Substitutions in a minibinder against a Kaistia glycosyltransferase

The target was a glycosyltransferase family 25 protein from Kaistia, with the sequence: MRSVVISLARMEERRTQIADQFGAQGLDFDFLDAFDARQDAHIPVSRYDEAASLARYGAPLKPAEIACYASHYAAWQLCRESGEPLAIFEDDVVLHRGFAEVLQLAASRIERHRLIRLFGKHARKTRDLEQLTSGYRLVRFLHGPIGTQCYCLSPDGAAALLAHADRWSEPVDHYLDRFWLHGLASKAILPYRLEEMDRAKIEGAIGERRQRRRGKAKFRREWTRQTDLAARWLYNLRHWPR

The starting binder was: MTAEFRLLQFDPSGRFLDRREVTVPLPPPARPRRYIPHFRFDGDFYMLIPRRRSGGHSPYSFAADIIDAVRRLLRRR

Computed backbone of the complex, before any changes:
Amino acid sequence: MRSVVISLARMEERRTQIADQFGAQGLDFDFLDAFDARQDAHIPVSRYDEAASLARYGAPLKPAEIACYASHYAAWQLCRESGEPLAIFEDDVVLHRGFAEVLQLAASRIERHRLIRLFGKHARKTRDLEQLTSGYRLVRFLHGPIGTQCYCLSPDGAAALLAHADRWSEPVDHYLDRFWLHGLASKAILPYRLEEMDRAKIEGAIGERRQRRRGKAKFRREWTRQTDLAARWLYNLRHWPR
Amino acid sequence: MTAEFRLLQFDPSGRFLDRREVTVPLPPPARPRRYIPHFRFDGDFYMLIPRRRSGGHSPYSFAADIIDAVRRLLRRR
């Protein structure tokens, strides 16, 4: 399994810090250049659908969110067409002791499970799928945990994500959580050995707070929310008792 | 003297078109790059996967020079 780190080429100090962390764990990786919302004229803006984003998400995507989506989309294309599984990282992560073992446990299981998360932002209800070494567990989330800081993907998993990503109507981490749409159950190895960096320590990482839900957009967003709740519930019921 | 890559080509819609091996004549890095560069050429999207990792040191690190060399190769076709 190849590790790729999505990183802006201009963030040299960040690149050095993440490279040092991989080196300390004895892990190899490649940088995948992120799309830069500030300067990158070849961002696939034609895939972004603002009207669909208003209906689904309740707001337009920020340029940085579109660039982030494009970067993960490129990682999915790489995974599918290289024919090898990827571990996909953002550059704002901290690797803790034991992460190399977690990565190896994921690598040996990724072809079967197609998507395995190694980080999630929210605690969500889970089902245990397999007891692993060192007290780790492979689980399935019943509700997506949000966050794209680290996940493993098989080529078949990448094909499933790409098949429903022609038009972008939400942030990429919200799309990843729509397992009733793309068919990739949200699986993870717990406990996590990776965390996101403190946002106060990340130069230029925190943007302006986005406006949410106004007038007619609020009503359309609520309709989308209700249909998502029903579809998620039906998906989880169909896969009961797993 | 040279660097070896696997070149992936996609059309503007993201459909996979071709996979080929390319050798790029560069001022040589002492070691393979830790980058997966990507660019557009004539509307198509391209990704370069490094084929080789070896020891050695080189100050050469800019993805732009690799992209420009591959664009020159593509223009000759």

All structures and binding effects reported here were computed, and none was measured.

1. The first design, R6S+F10N+I49H, changed binder Arg6, which grazed target Ser82; Phe10, which lay against target Gln77 and Glu81; and Ile49, which met target Leu78 and Ser82. It was predicted to underperform the starting binder, which remained the current lead. No reliable pose emerged, possibly because polar groups replaced hydrophobic ones facing the target helix.

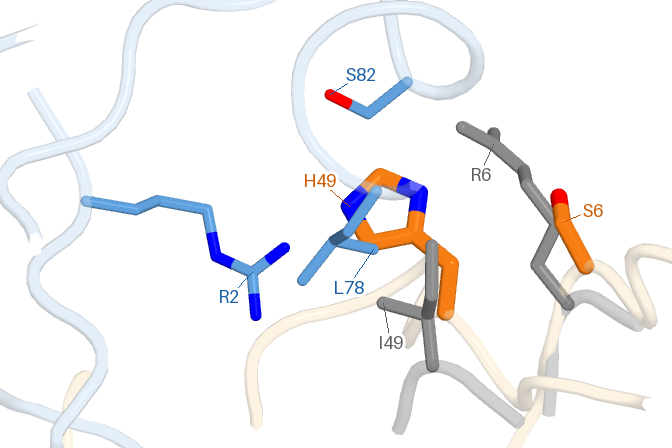
I49H and R6S near target Arg2, Leu78 and Ser82, with old side chains gray, new ones orange and target residues blue. These views use one predicted model apiece and draw its polar contacts as dashes; a bond that most other predictions lack is treated as absent in the text.

2. S13D+R33Y+I49A altered binder Ser13, a loop residue with a backbone hydrogen bond to target Arg47; Arg33, which had no steady contact; and Ile49 again. Predicted engagement improved, and this design became the current lead. Asp13 kept the bond, Tyr33 met target Phe31, Ala49 only brushed target Leu78, and binder Met47 reached target Ala74. The added packing may have helped, and a large residue at 49 appeared dispensable.

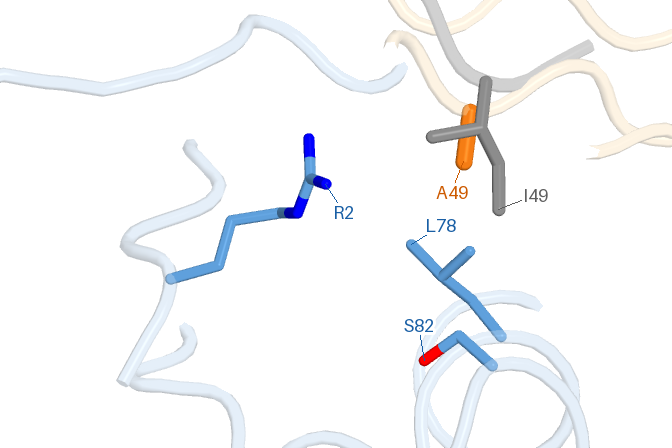
I49A beside target Arg2, Leu78 and Ser82.

3. G14A+F16H+R19M replaced binder Gly14, whose backbone bonded to target Gln77; Phe16, which rested on target Glu81; and Arg19, which held Glu81 through a salt bridge and a hydrogen bond. The modelled binder likely bound far more loosely than the current lead. It had no credible pose, and any of these substitutions could have been responsible.

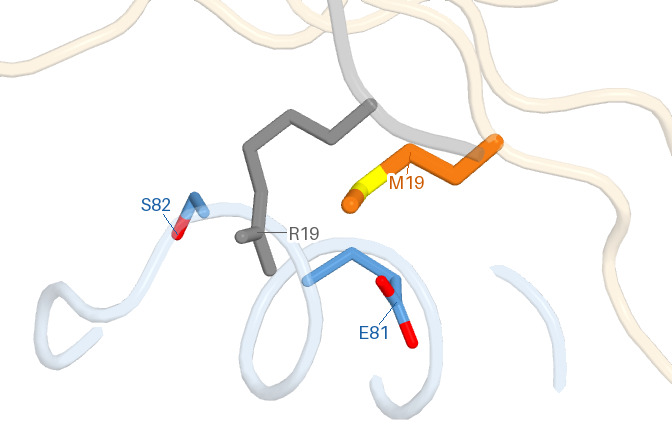
R19M beside target Glu81 and Ser82.

4. G14A+F16H repeated the loop substitutions facing target Gln77 and Glu81 while retaining binder Arg19. This binder was predicted to fall far short of the current lead, again without a settled pose, so the loop pair sufficed for the loss. The turn may need glycine's flexibility, phenylalanine's broad nonpolar face, or both.

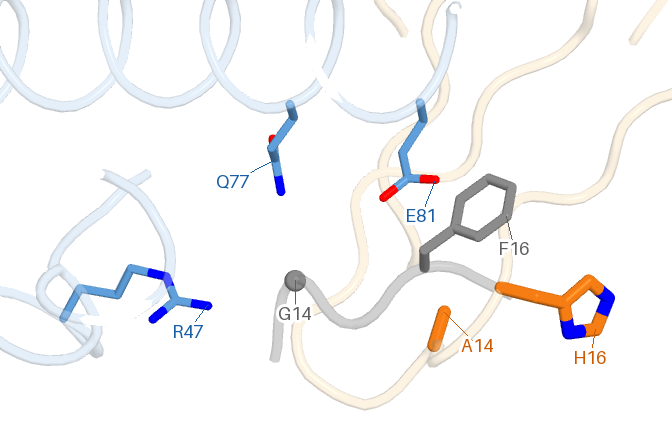
G14A and F16H, overlaid on the earlier pose, with target Arg47, Gln77 and Glu81.

5. R19H+I36L changed binder Arg19, the partner of target Glu81, and Ile36, which touched target Asp30, Leu32 and Leu78 and paired its backbone with target Phe31. The substitutions probably lowered modelled affinity sharply. The pose became uncertain; leucine favors strands less than β-branched isoleucine does, although His19 could also have been the cause.

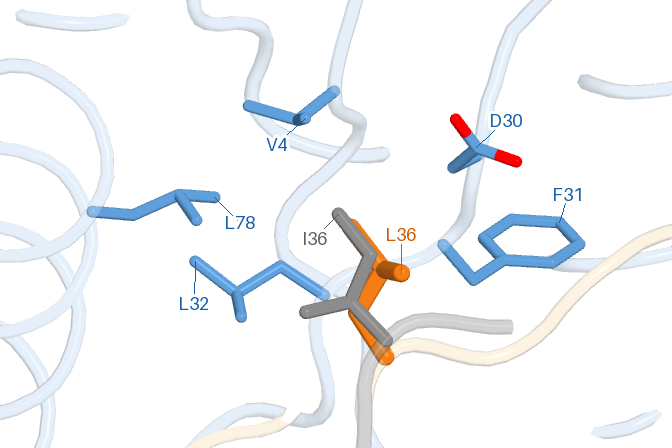
I36L among target Val4, Asp30, Phe31, Leu32 and Leu78.

6. R19M+H38N altered binder Arg19 again, along with His38, which hydrogen-bonded to the backbone of target Asp33 and packed against Asp33 and Phe35. The design was predicted to underperform the current lead. Asn38 kept the bond but lost the packing, Met19 only skimmed target Glu81 and Ser82, and binder Ile36 left target Leu78. Losing the histidine ring may have contributed.

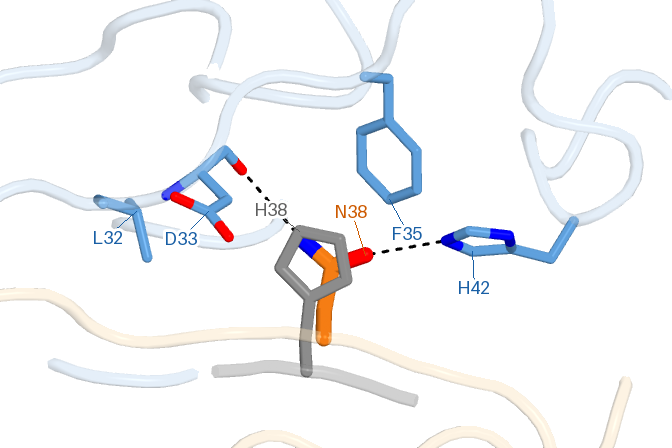
H38N near target Leu32, Asp33, Phe35 and His42.

7. G14A+F16H+F45R combined the loop pair facing target Gln77 and Glu81 with replacement of binder Phe45, which lay against target Phe35. Computed engagement was greatly reduced, and no dependable pose formed. Because the loop pair had done this alone, little could be inferred about Arg45.

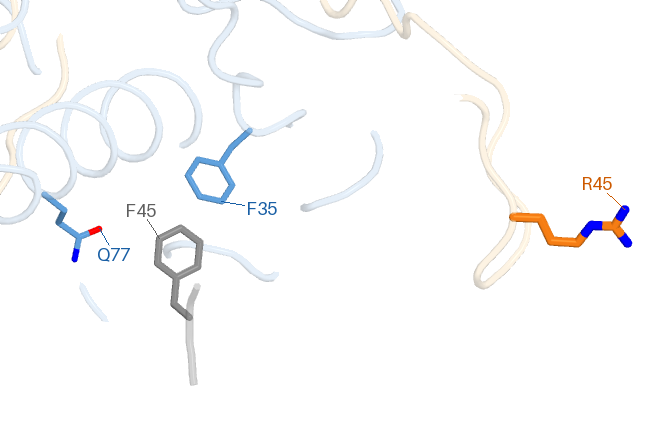
F45R, overlaid on the earlier pose, with target Phe35 and Gln77.

8. P37V+F45R replaced binder Phe45, next to target Phe35, and Pro37, a strand residue without steady contacts. The binder was expected to bind more tightly and became the current lead. Val37 grazed target Asp33, and Arg45 had no consistent partner. Binder Ile36 gained a backbone bond to Asp33, Tyr60 also bonded to it, and Arg34 packed against target Phe31, while salt bridges to target Glu81 and Asp28 disappeared. Removing proline may have let the strand pair more fully with the target, though neither substitution was tested alone.

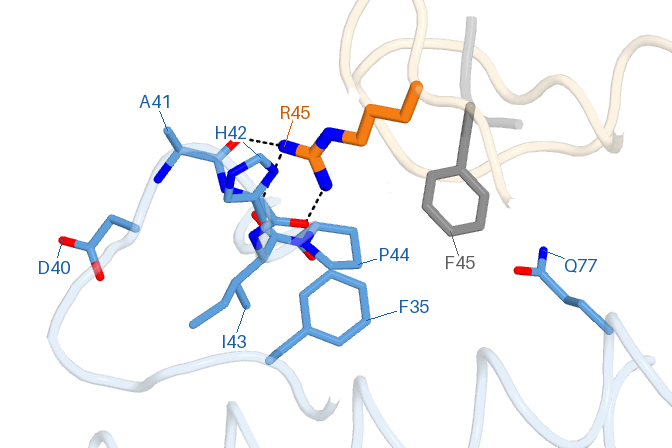
F45R near target Phe35, His42, Pro44 and Gln77.

9. E21T+H57G changed binder Glu21, in a strand, and His57, in a loop; neither touched the target consistently. This binder was predicted to outbind the current lead and replaced it. The new residues made no steady contacts either, so the interface did not explain the gain.

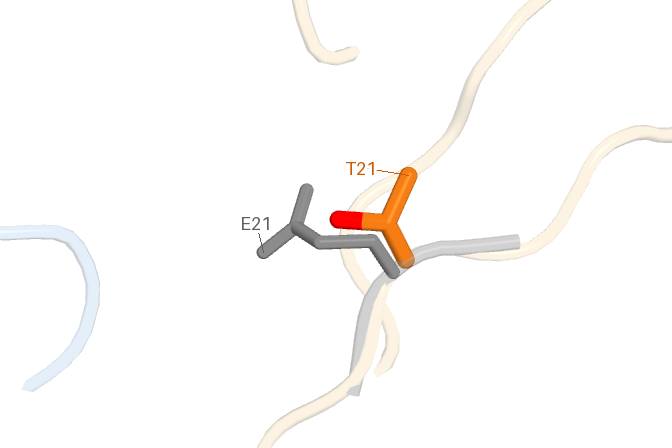
E21T, with no target residue near enough to be drawn.

10. H38Y+R45W altered binder His38, set against target Asp33 and Phe35, and Arg45, which in the current lead touched target Phe35 and Pro44 and bonded to the backbone of target His42. Modelled affinity probably fell steeply. Tyr38 stayed on Phe35 but lost the Asp33 bond, while Trp45 kept only Pro44, bonding to its backbone. The bulkier rings may have fitted this edge poorly, and a new salt bridge from binder Arg6 to target Glu84 did not compensate.

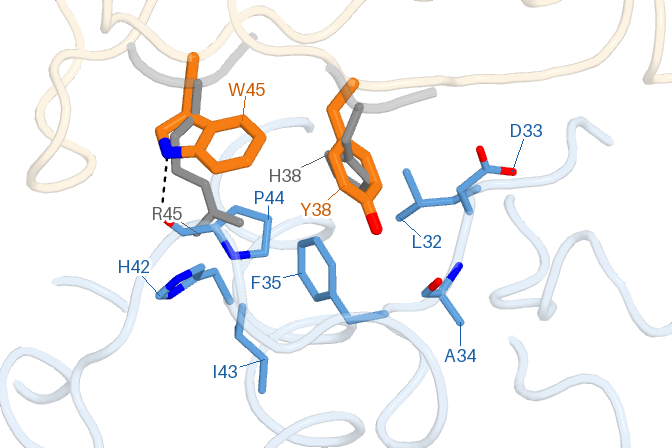
H38Y and R45W near target Asp33, Phe35, His42 and Pro44.

11. F16V+R19M+M47I changed binder Phe16 and Arg19, both at target Glu81, and Met47, which lay across target Ala74 and Leu78. The design was predicted to underperform the current lead by a wide margin. Its placement was unresolved; β-branched residues at 16 and 47 may have lacked the shape needed to cover the target helix.

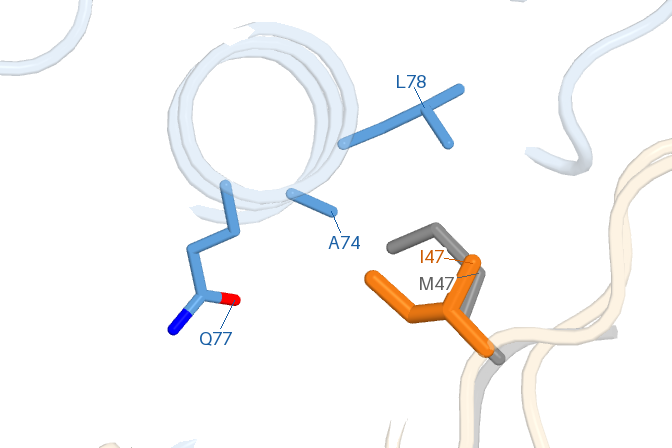
M47I facing target Ala74, Gln77 and Leu78.

12. R15K+H38R replaced binder Arg15, which brushed target Arg47, and His38, at target Asp33 and Phe35. Predicted engagement dropped far below that of the current lead. Lys15 made no steady contact, and Arg38 preserved the histidine's contacts, but binder Ile36 and Arg45 lost their bonds to target Asp33 and His42, respectively. Binder Arg53 also approached the like-charged target Arg2. The longer residue at 38 may have displaced its neighbors.

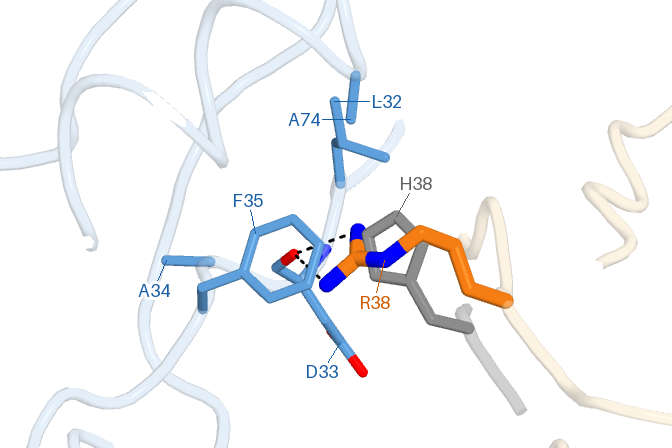
H38R among target Leu32, Asp33, Phe35 and Ala74.

13. F16K+H38F changed binder Phe16, on target Glu81, and His38, bonded to target Asp33. The modelled binder likely bound much more loosely and had no well-defined pose. Phenylalanine cannot supply a side-chain hydrogen bond, and any attraction between lysine and Glu81 was apparently insufficient.

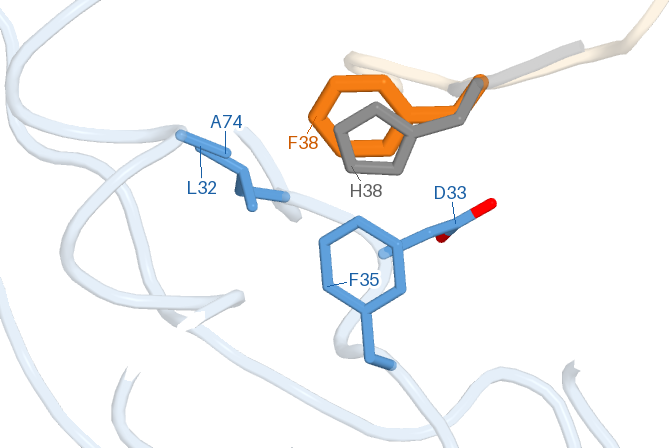
H38F near target Leu32, Asp33, Phe35 and Ala74.

14. Q9R+R19M altered binder Gln9, which lacked steady contacts, and Arg19, by then bonded only to the backbone of target Glu81. The binder was predicted to outbind the current lead and took its place. Met19 packed against target Glu81 and Ser82, Arg9 found no partner, and binder Ile36 left target Leu78. Nonpolar packing seemed sufficient at 19, suggesting that earlier losses involving R19M arose from the accompanying substitutions or the different background.

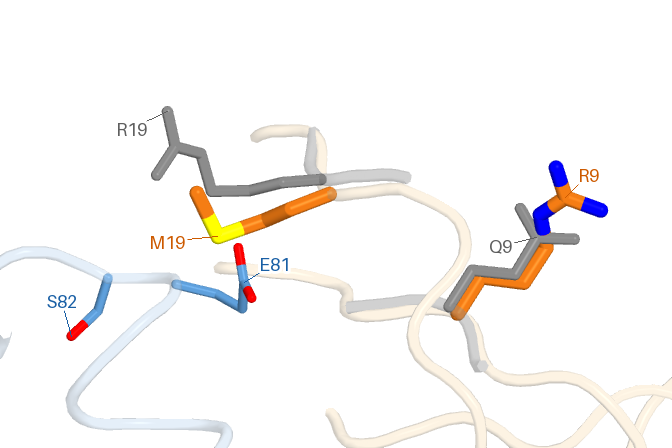
R19M and Q9R, with target Glu81 and Ser82.

15. R6T+R53D replaced binder Arg6 and Arg53, which lay against target Ser82 and Asp28, respectively. Together they probably cut modelled affinity greatly. Neither new residue held a contact, binder Arg34 slipped off target Phe29 and Phe31, and binder Arg31 neared the like-charged target Arg15. Shorter side chains presumably lost reach, and Asp53 may have been repelled by Asp28.

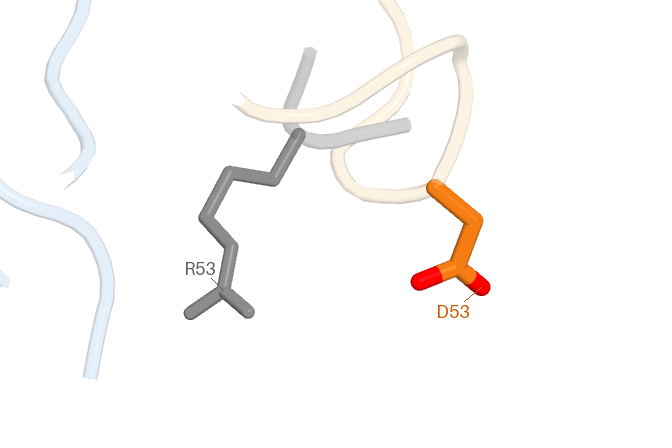
R53D, with the earlier binder overlaid on the new pose and no target residue near enough to be drawn.

16. L8P+F16L changed binder Leu8, a strand residue on target Leu78 and Glu81, and Phe16, also on Glu81. The design was predicted to underperform the current lead severely, with no trustworthy pose. Proline may have disrupted the strand, and leucine may have substituted poorly for the ring.

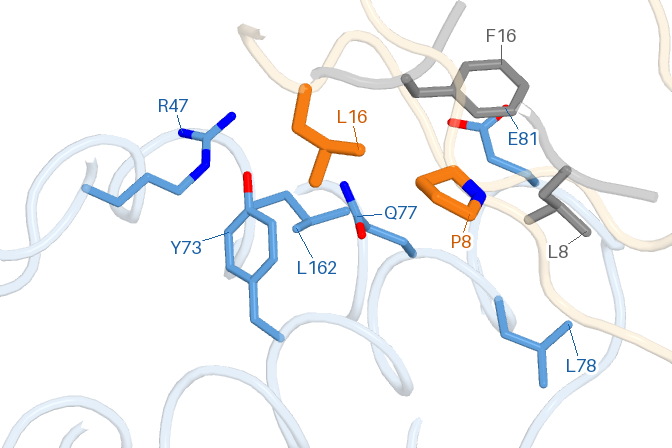
L8P and F16L, overlaid on the earlier pose, with target Gln77, Leu78 and Glu81.

17. D13M+M47F altered binder Asp13, hydrogen-bonded to target Ser46 and through backbone to target Arg47, and Met47, on target Ala74 and Leu78. Computed engagement was much reduced, and the binder could not be placed with confidence. Met13 lacked a polar tip, while the rigid Phe47 may have crowded the helix.

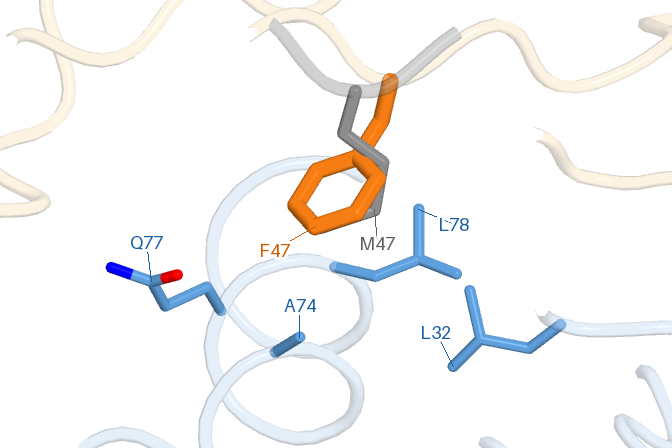
M47F among target Leu32, Ala74, Gln77 and Leu78.

Design 14 was the best overall, with a confidently modelled interface and far better predicted binding than the starting binder. It carried Q9R+S13D+R19M+E21T+R33Y+P37V+F45R+I49A+H57G, giving: MTAEFRLLRFDPDGRFLDMRTVTVPLPPPARPYRYIVHFRFDGDRYMLAPRRRSGGGSPYSFAADIIDAVRRLLRRR

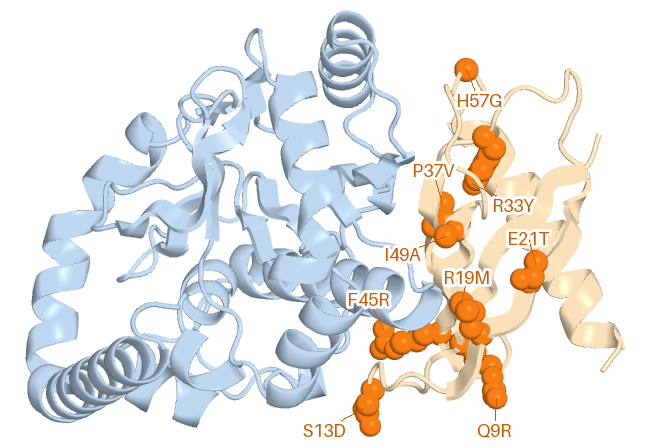
The final complex, with the target pale blue, the binder pale orange and side chains that differ from the start as orange spheres.

The predictions favored a binder that gripped both a strand and a helix of the target. Along target Phe29 to Phe35, they favored backbone pairing by binder Arg34 and β-branched Ile36, aromatic packing by Tyr35, valine rather than proline at 37, and histidine at 38 for both hydrogen bonding and packing. Binder Tyr60 added a bond to target Asp33, and Arg40 and Arg45 met target His42. Across the target helix from Ala74 to Ser82, they favored nonpolar cover from binder Leu8, Phe10, Phe16, Met19 and flexible Met47, with alanine sufficient at 49. Binder Asp13 and Gly14 supplied hydrogen bonds from the loop, and Arg6 and Arg53 provided reach at the margins.

Every design that replaced binder Phe16, His38 or Met47 fared worse, as did those with proline at 8 or an acid facing target Asp28. The predictions therefore argued against these changes, although each was made alongside others and its individual cost remained an inference.